The target is PTS sugar transporter subunit IIA from Enterococcus.

Target sequence: MHCRLFFTVEKLLTFFKEPLFICDQDFETKEEVLHFLCHCINEQYQMPNNFEALVFEREAFFGTDFLPMVAFPHPNVLIGSETVIAVAHLKKPIFWYKQSVRLVFLLVIAEQDHLKAKSLNDHLIKICTSSEKVNELIATNDFITFIHHLKE

Starting binder sequence: LSEEKKEDIKKLISLFPGEDAELLEKFAEAAIKGHEGDEEARKEAAKYFDEIMDKGNKKMIVEFMQIIFLIFN

The predicted pose of the binder on its target:
Amino acid sequence: MHCRLFFTVEKLLTFFKEPLFICDQDFETKEEVLHFLCHCINEQYQMPNNFEALVFEREAFFGTDFLPMVAFPHPNVLIGSETVIAVAHLKKPIFWYKQSVRLVFLLVIAEQDHLKAKSLNDHLIKICTSSEKVNELIATNDFITFIHHLKE
Amino acid sequence: LSEEKKEDIKKLISLFPGEDAELLEKFAEAAIKGHEGDEEARKEAAKYFDEIMDKGNKKMIVEFMQIIFLIFN
């Protein structure tokens, strides 16, 4: 038992927002997905003018498709007034950097939430290393059900 | 990069023996310098990233992802 802080998964999943759960969009490229997600975040939240550029700078460093079918784009700094996660639930596979993905989790971590975000990142990694869980997430097009699958 | 994050990275790397730990160390050093603006280090980090993603088993990839998140978040 080496972790001094515990956050409930339910509280961590409140970083996911229904308006930022994107499905039924026709995307062709990684750049289209990232631009759209950044736009949605900018419409709902006050972000610095360079927010989107920071996301693209990080992605250009090397891709964020760390696990099969999943990418985890993020800006290269802690940023914004609050932590949010946008999801692109893709209609078809999109080639990212080394592989194609069906799920994109754009992680925007505010400075005050770095410990909660660490716990959330650990949970998302755990879920997304299971192909069965990833397939369940891909098969779900409803925000409430999608979040429910992330709890389990 | 904070000292807390540097210590966390060292702990994660220490979970691996020999060649694997060495590769993760090379990646981390290059990625930190690249994040600070060193373009040649950025290119080296991308090279080590590709090697780790091609070589690594699931355990190594999981810890690798945590290292990346510590560097860039």

All structures and binding outcomes described here are computational predictions, and none comes from an experiment.

## Mutant 1: position 42

Replacing R with I at position 42 of the binder gives a far poorer predicted binder than the starting design. R42, in helix 3, lies against target F61, whereas the mutant cannot be placed reliably on the target. The long, flexible arginine may follow the aromatic ring in a way that short, branched isoleucine cannot.

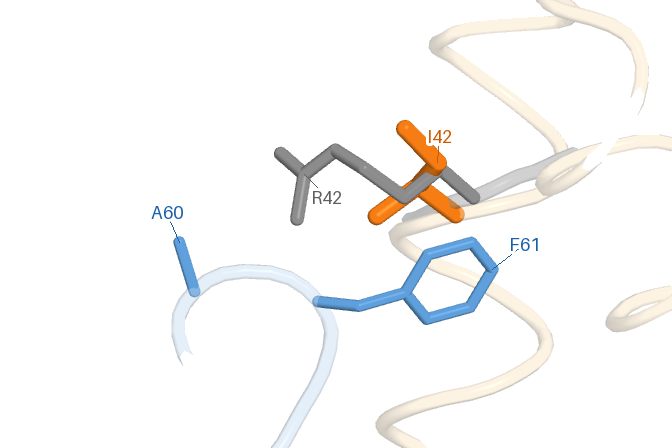
R to I at position 42, with the old side chain in gray, the new one in orange, and target A60 and F61 in blue. These views use one predicted model apiece and draw its polar contacts as dashes; some don't hold up in repeat predictions, and the text doesn't count them.

## Mutant 2: position 34

With G to N at position 34, the design ranks far worse. G34, in helix 2, only grazes target F61, and asparagine leaves the binding geometry uncertain. Glycine has no side chain, so there may simply be no room for a larger residue.

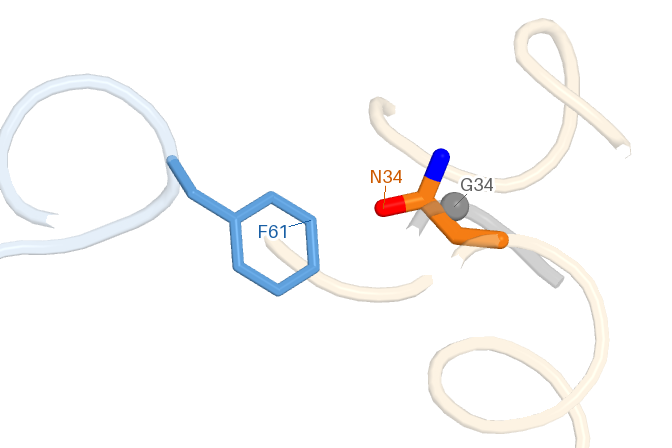
G to N at position 34, beside target F61.

## Mutant 3: positions 66, 69 and 72

The combination of Q to H at position 66, F to R at position 69 and F to K at position 72 is computed to be highly unfavorable. Binder Q66 hardly reaches the target, but binder F69 nestles among target F66, F72, H74, L107, N121 and I125, while binder F72 meets target R58, F61, F62 and N76. No dependable complex emerges for the mutant. Burying charges against this largely nonpolar surface is a likely cost, although the replacements are not tested separately.

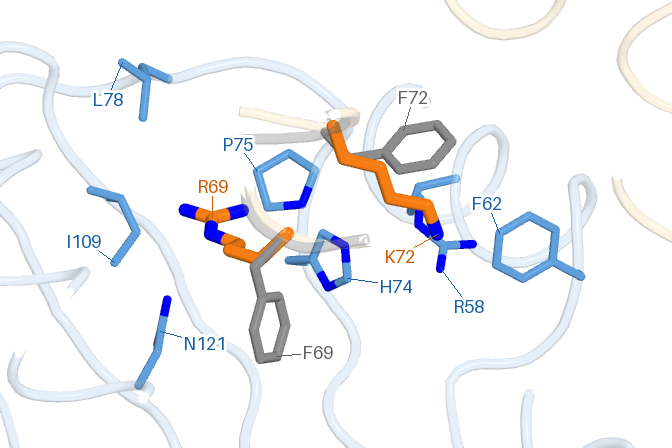
F to R at position 69 and F to K at position 72, overlaid on the earlier design's pose, with target residues including R58, F62, H74 and N121.

## Mutant 4: position 69

On its own, F to D at position 69 ranks worse, so the starting design stays in place. The ring that lay against target F66, L107, I125 and their neighbors is gone, and the binder's placement becomes uncertain. Aspartate is probably too small to fill this space and too costly to strip of water.

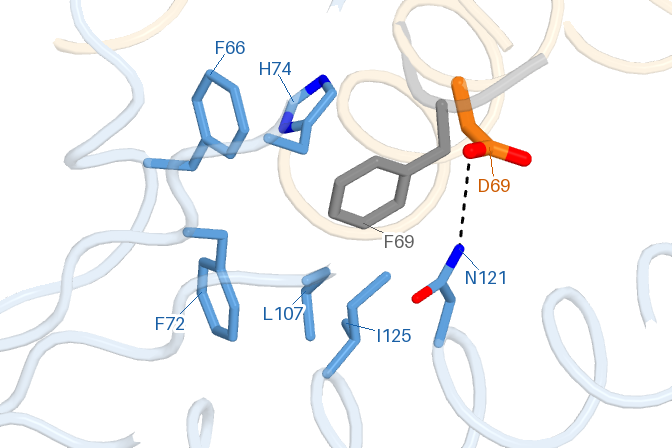
F to D at position 69, among target F66, F72, H74, L107, N121 and I125.

## Mutant 5: position 64

The replacement of F to M at position 64 ranks far better and gives the best design so far. Neither side chain touches the target consistently, although binder A45 gains contact with target F62. The contacts do little to explain so large an effect. Flexible methionine may let the binder's helices settle together more comfortably than a rigid ring does.

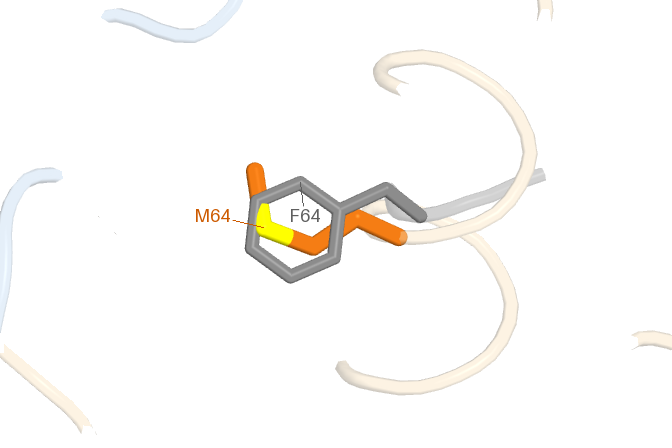
F to M at position 64, with no target residue near enough to draw.

## Mutant 6: position 7

Changing E to K at position 7 leaves the ranking about the same, and E7 is kept. Neither residue makes a lasting contact with the target from this helix 1 position, which probably explains why the charge reversal is tolerated.

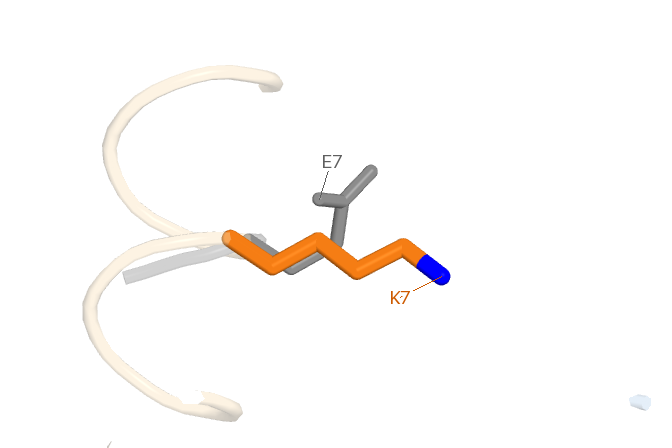
E to K at position 7, with no target residue near enough to draw.

## Mutant 7: position 46

A far poorer predicted binder results from A to F at position 46. Alanine only brushes target F61, F62 and Y97, while phenylalanine presses against them. Binder R42 gains a hydrogen bond to the backbone of target A60, and binder D50 a salt bridge with target K98. However, binder H35 loses its hydrogen bond to the backbone of target N76, and binder A45 and F49 part from target F61 and G63, respectively. The ring seems to act as a wedge, making new contacts at the expense of the existing fit.

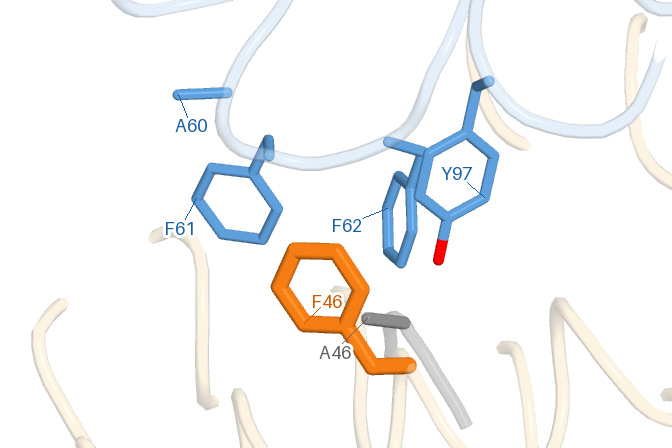
A to F at position 46, with target A60, F61, F62 and Y97.

## Mutant 8: position 66

Q to N at position 66 is computed to be roughly neutral and is not carried forward. Glutamine skims target D122 and I125, and the shorter asparagine does the same while also brushing target N121. Neither amide appears to contribute much.

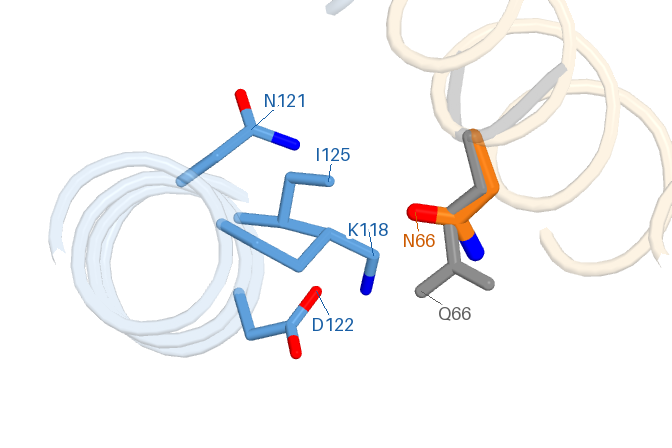
Q to N at position 66, near target K118, N121, D122 and I125.

## Mutant 9: position 68

The mutant with I to S at position 68 ranks better and becomes the best design so far. Serine keeps isoleucine's contacts with target F62 and F66 and adds a hydrogen bond to target R58. Binder M64 now reaches target F66, binder F69 trades target I109 and K118 for L107, and binder N73 loses target L78. A small hydroxyl-bearing side chain may suit this spot, where a charged group borders the target's aromatic rings, though the repacking could also contribute.

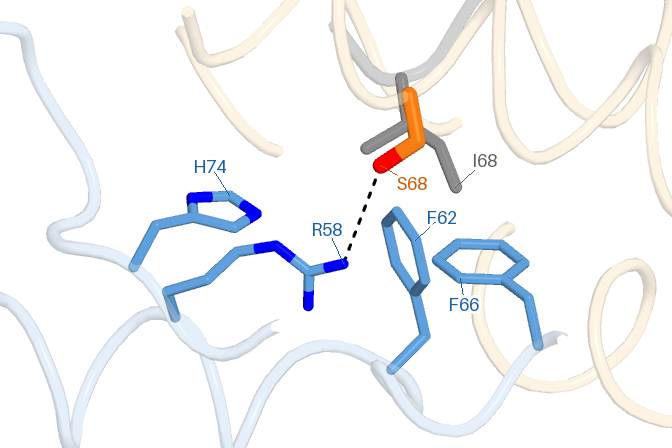
I to S at position 68, with target R58, F62, F66 and H74.

## Mutant 10: positions 27, 61 and 62

Together, F to Y at position 27, I to M at position 61 and V to F at position 62 rank far worse. Beforehand, binder F27 touches target F62, binder I61 touches target F66, and binder V62 sits at the edge of target L67, I125 and T129. The mutant has no well-defined binding arrangement. Crowding by the added hydroxyl or ring is plausible, but no single replacement can be blamed.

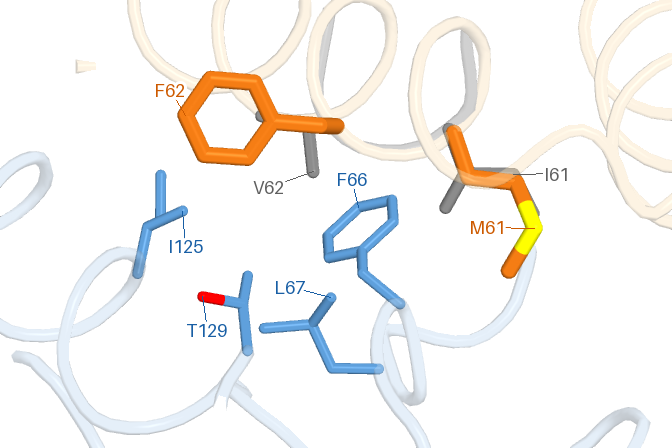
V to F at position 62 and I to M at position 61, with target F66, L67, I125 and T129.

## Mutant 11: position 64

M to I at position 64 makes little difference to the ranking, so methionine stays. Both residues rest against target F66. Binder D50 gains contact with target K98, while binder K58 loses its hold on target T129, including a backbone hydrogen bond. Taken with mutant 5, this suggests that position 64 suits a medium-sized, nonaromatic hydrophobic residue.

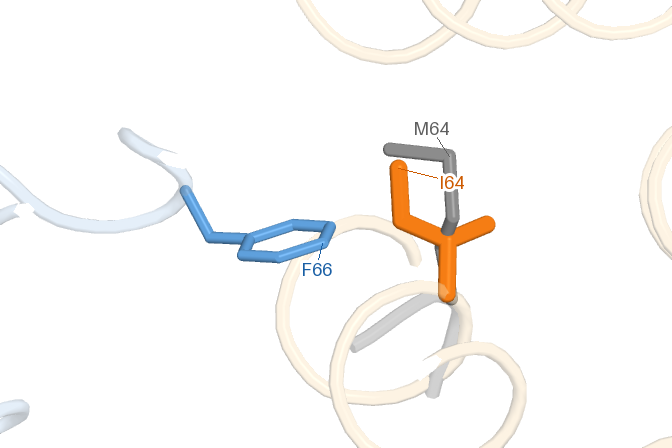
M to I at position 64, beside target F66.

## Mutant 12: position 49

After F to N at position 49, the design ranks about the same, and F49 is retained. The ring spans target F62, G63, F66 and Y97, whereas asparagine reaches only F62. Binder S68 also loses target F62 and F66, and binder F72 loses target F62. The contacts do not explain why these losses are tolerated.

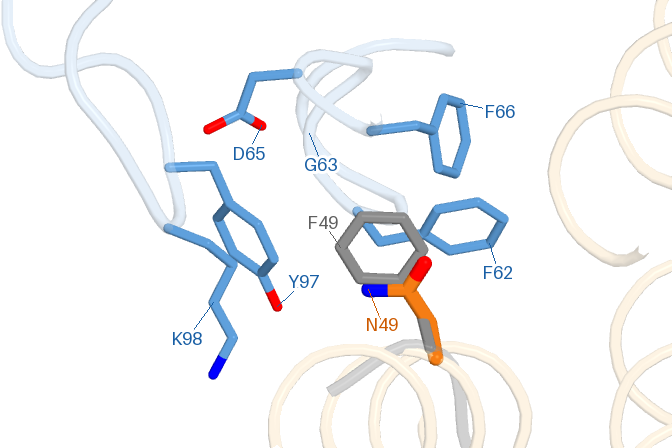
F to N at position 49, with target F62, G63, D65, F66, Y97 and K98.

## Mutant 13: positions 42, 45 and 65

Combining R to M at position 42, A to L at position 45 and M to W at position 65 is computed to be strongly unfavorable. In the best design so far, R42 forms a salt bridge with target E57 and leans on target F61. Binder A45 meets target F61 and F62, and binder M65 fits among target F66, L67, F72 and I125. The mutant cannot be positioned with confidence. Lost charge pairing and overfilled sites are both possible causes.

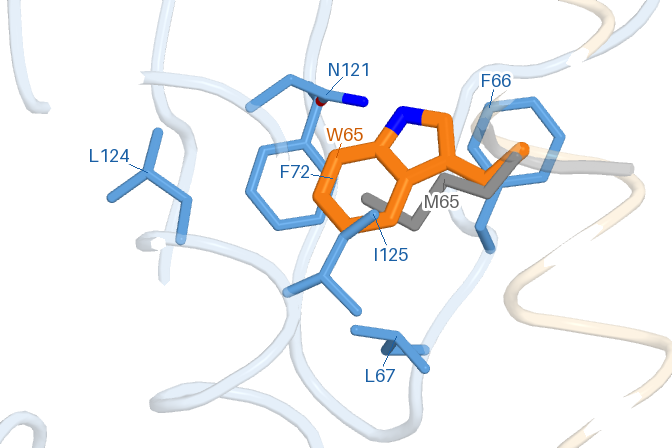
M to W at position 65, among target F66, L67, F72, N121, L124 and I125.

## Mutant 14: positions 12, 17 and 66

L to S at position 12, P to S at position 17 and Q to K at position 66 yield a better predicted binder, now the best design so far. Positions 12 and 17 have no persistent target contact before or after. K66 lies along target I125, which glutamine only skimmed. In helix 1, binder E4 and D8 gain salt bridges with target R4, although binder K11 brings a like charge near it. Binder A45 loses target F61, and binder K58 loses target T129. Either lysine's hydrocarbon stem or a shift in helix 1 might help, so the credit belongs to the set.

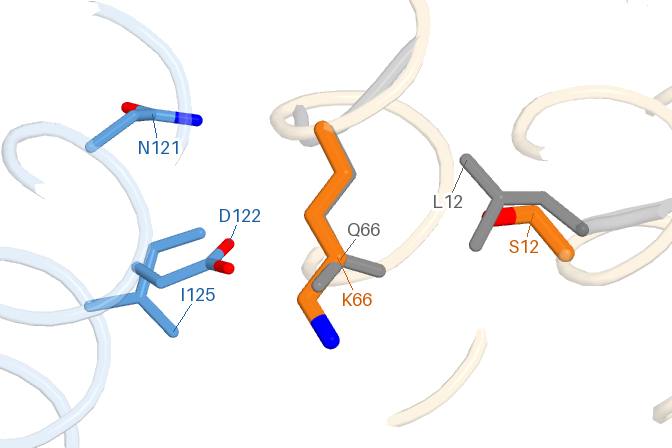
Q to K at position 66 and L to S at position 12, with target N121, D122 and I125.

## Mutant 15: position 8

The ranking is essentially unchanged by D to E at position 8, and D8 stays. Glutamate keeps the contact with target K118 but loses the salt bridge with target R4. Binder E4 loses its bridge too, and binder K11 no longer sits near R4. Lost attraction and relieved repulsion may cancel, or these pairings may matter little.

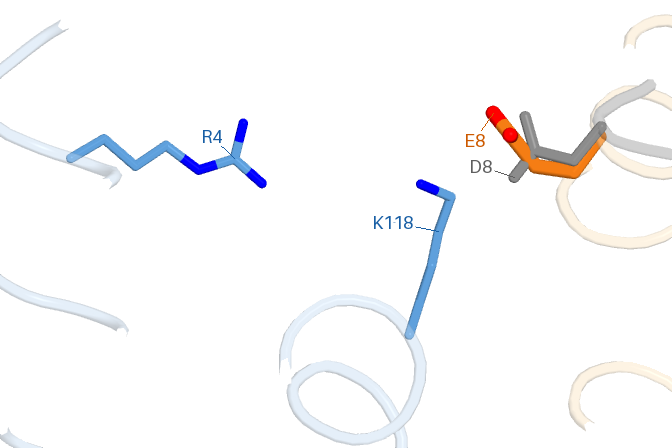
D to E at position 8, with target R4 and K118.

## Mutant 16: positions 42, 50 and 68

A mutant carrying R to Q at position 42, D to Y at position 50 and S to I at position 68 ranks worse. Q42 still touches target F61. Y50 stays against target Y97 and reaches target F62, but hydrogen bonds to the backbone of target G63 instead of Y97. I68 gains target F66 and gives up the hydrogen bond to target R58, while several neighboring contacts rearrange. A cost from losing that bond would agree with mutant 9, though the other replacements may share responsibility.

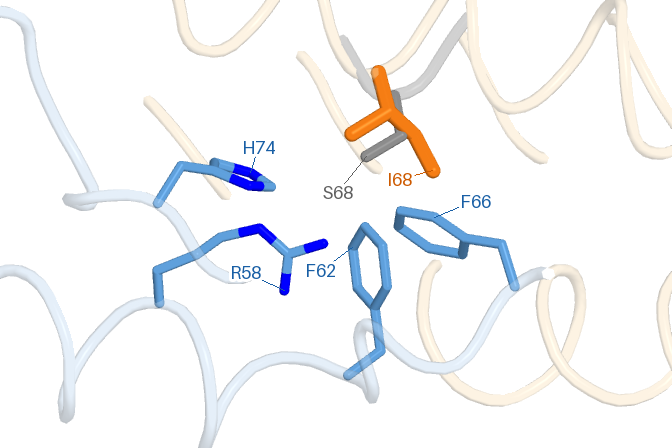
S to I at position 68, with target R58, F62, F66 and H74.

## The resulting design

The best design overall is mutant 14, which carries S12, S17, M64, K66 and S68. It ranks far better than the start, and its interface is predicted with confidence.

Final binder sequence: LSEEKKEDIKKSISLFSGEDAELLEKFAEAAIKGHEGDEEARKEAAKYFDEIMDKGNKKMIVEMMKISFLIFN

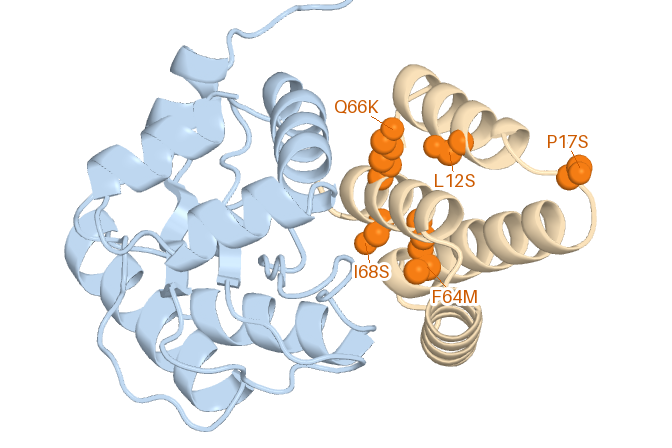
The whole final complex, with the target in pale blue, the binder in pale orange and side chains that differ from the start as orange spheres.

The predictions favor a binder that covers the target's F61, F62 and F66 and the nonpolar surface around L107 and I125. Helix 4 does much of this through hydrophobic M65, F69 and F72, of which only F69 is tested alone. The same helix does best with methionine or isoleucine at position 64 and a small hydrogen-bonding serine at position 68, facing target R58. Near target F61, the favored binder residues are a long arginine at position 42, glycine at 34 and a small alanine at 46.

Binder H35, D50 and D54 add polar links to target N76, Y97 and K98, though their individual worth is untested, and S12, S17 and K66 are supported only as a group. Positions 7, 8 and 49 tolerate the replacements tried. The predictions argue against putting charges in place of helix 4's interface rings and against adding bulk where small residues approach the target, even when that bulk makes new contacts.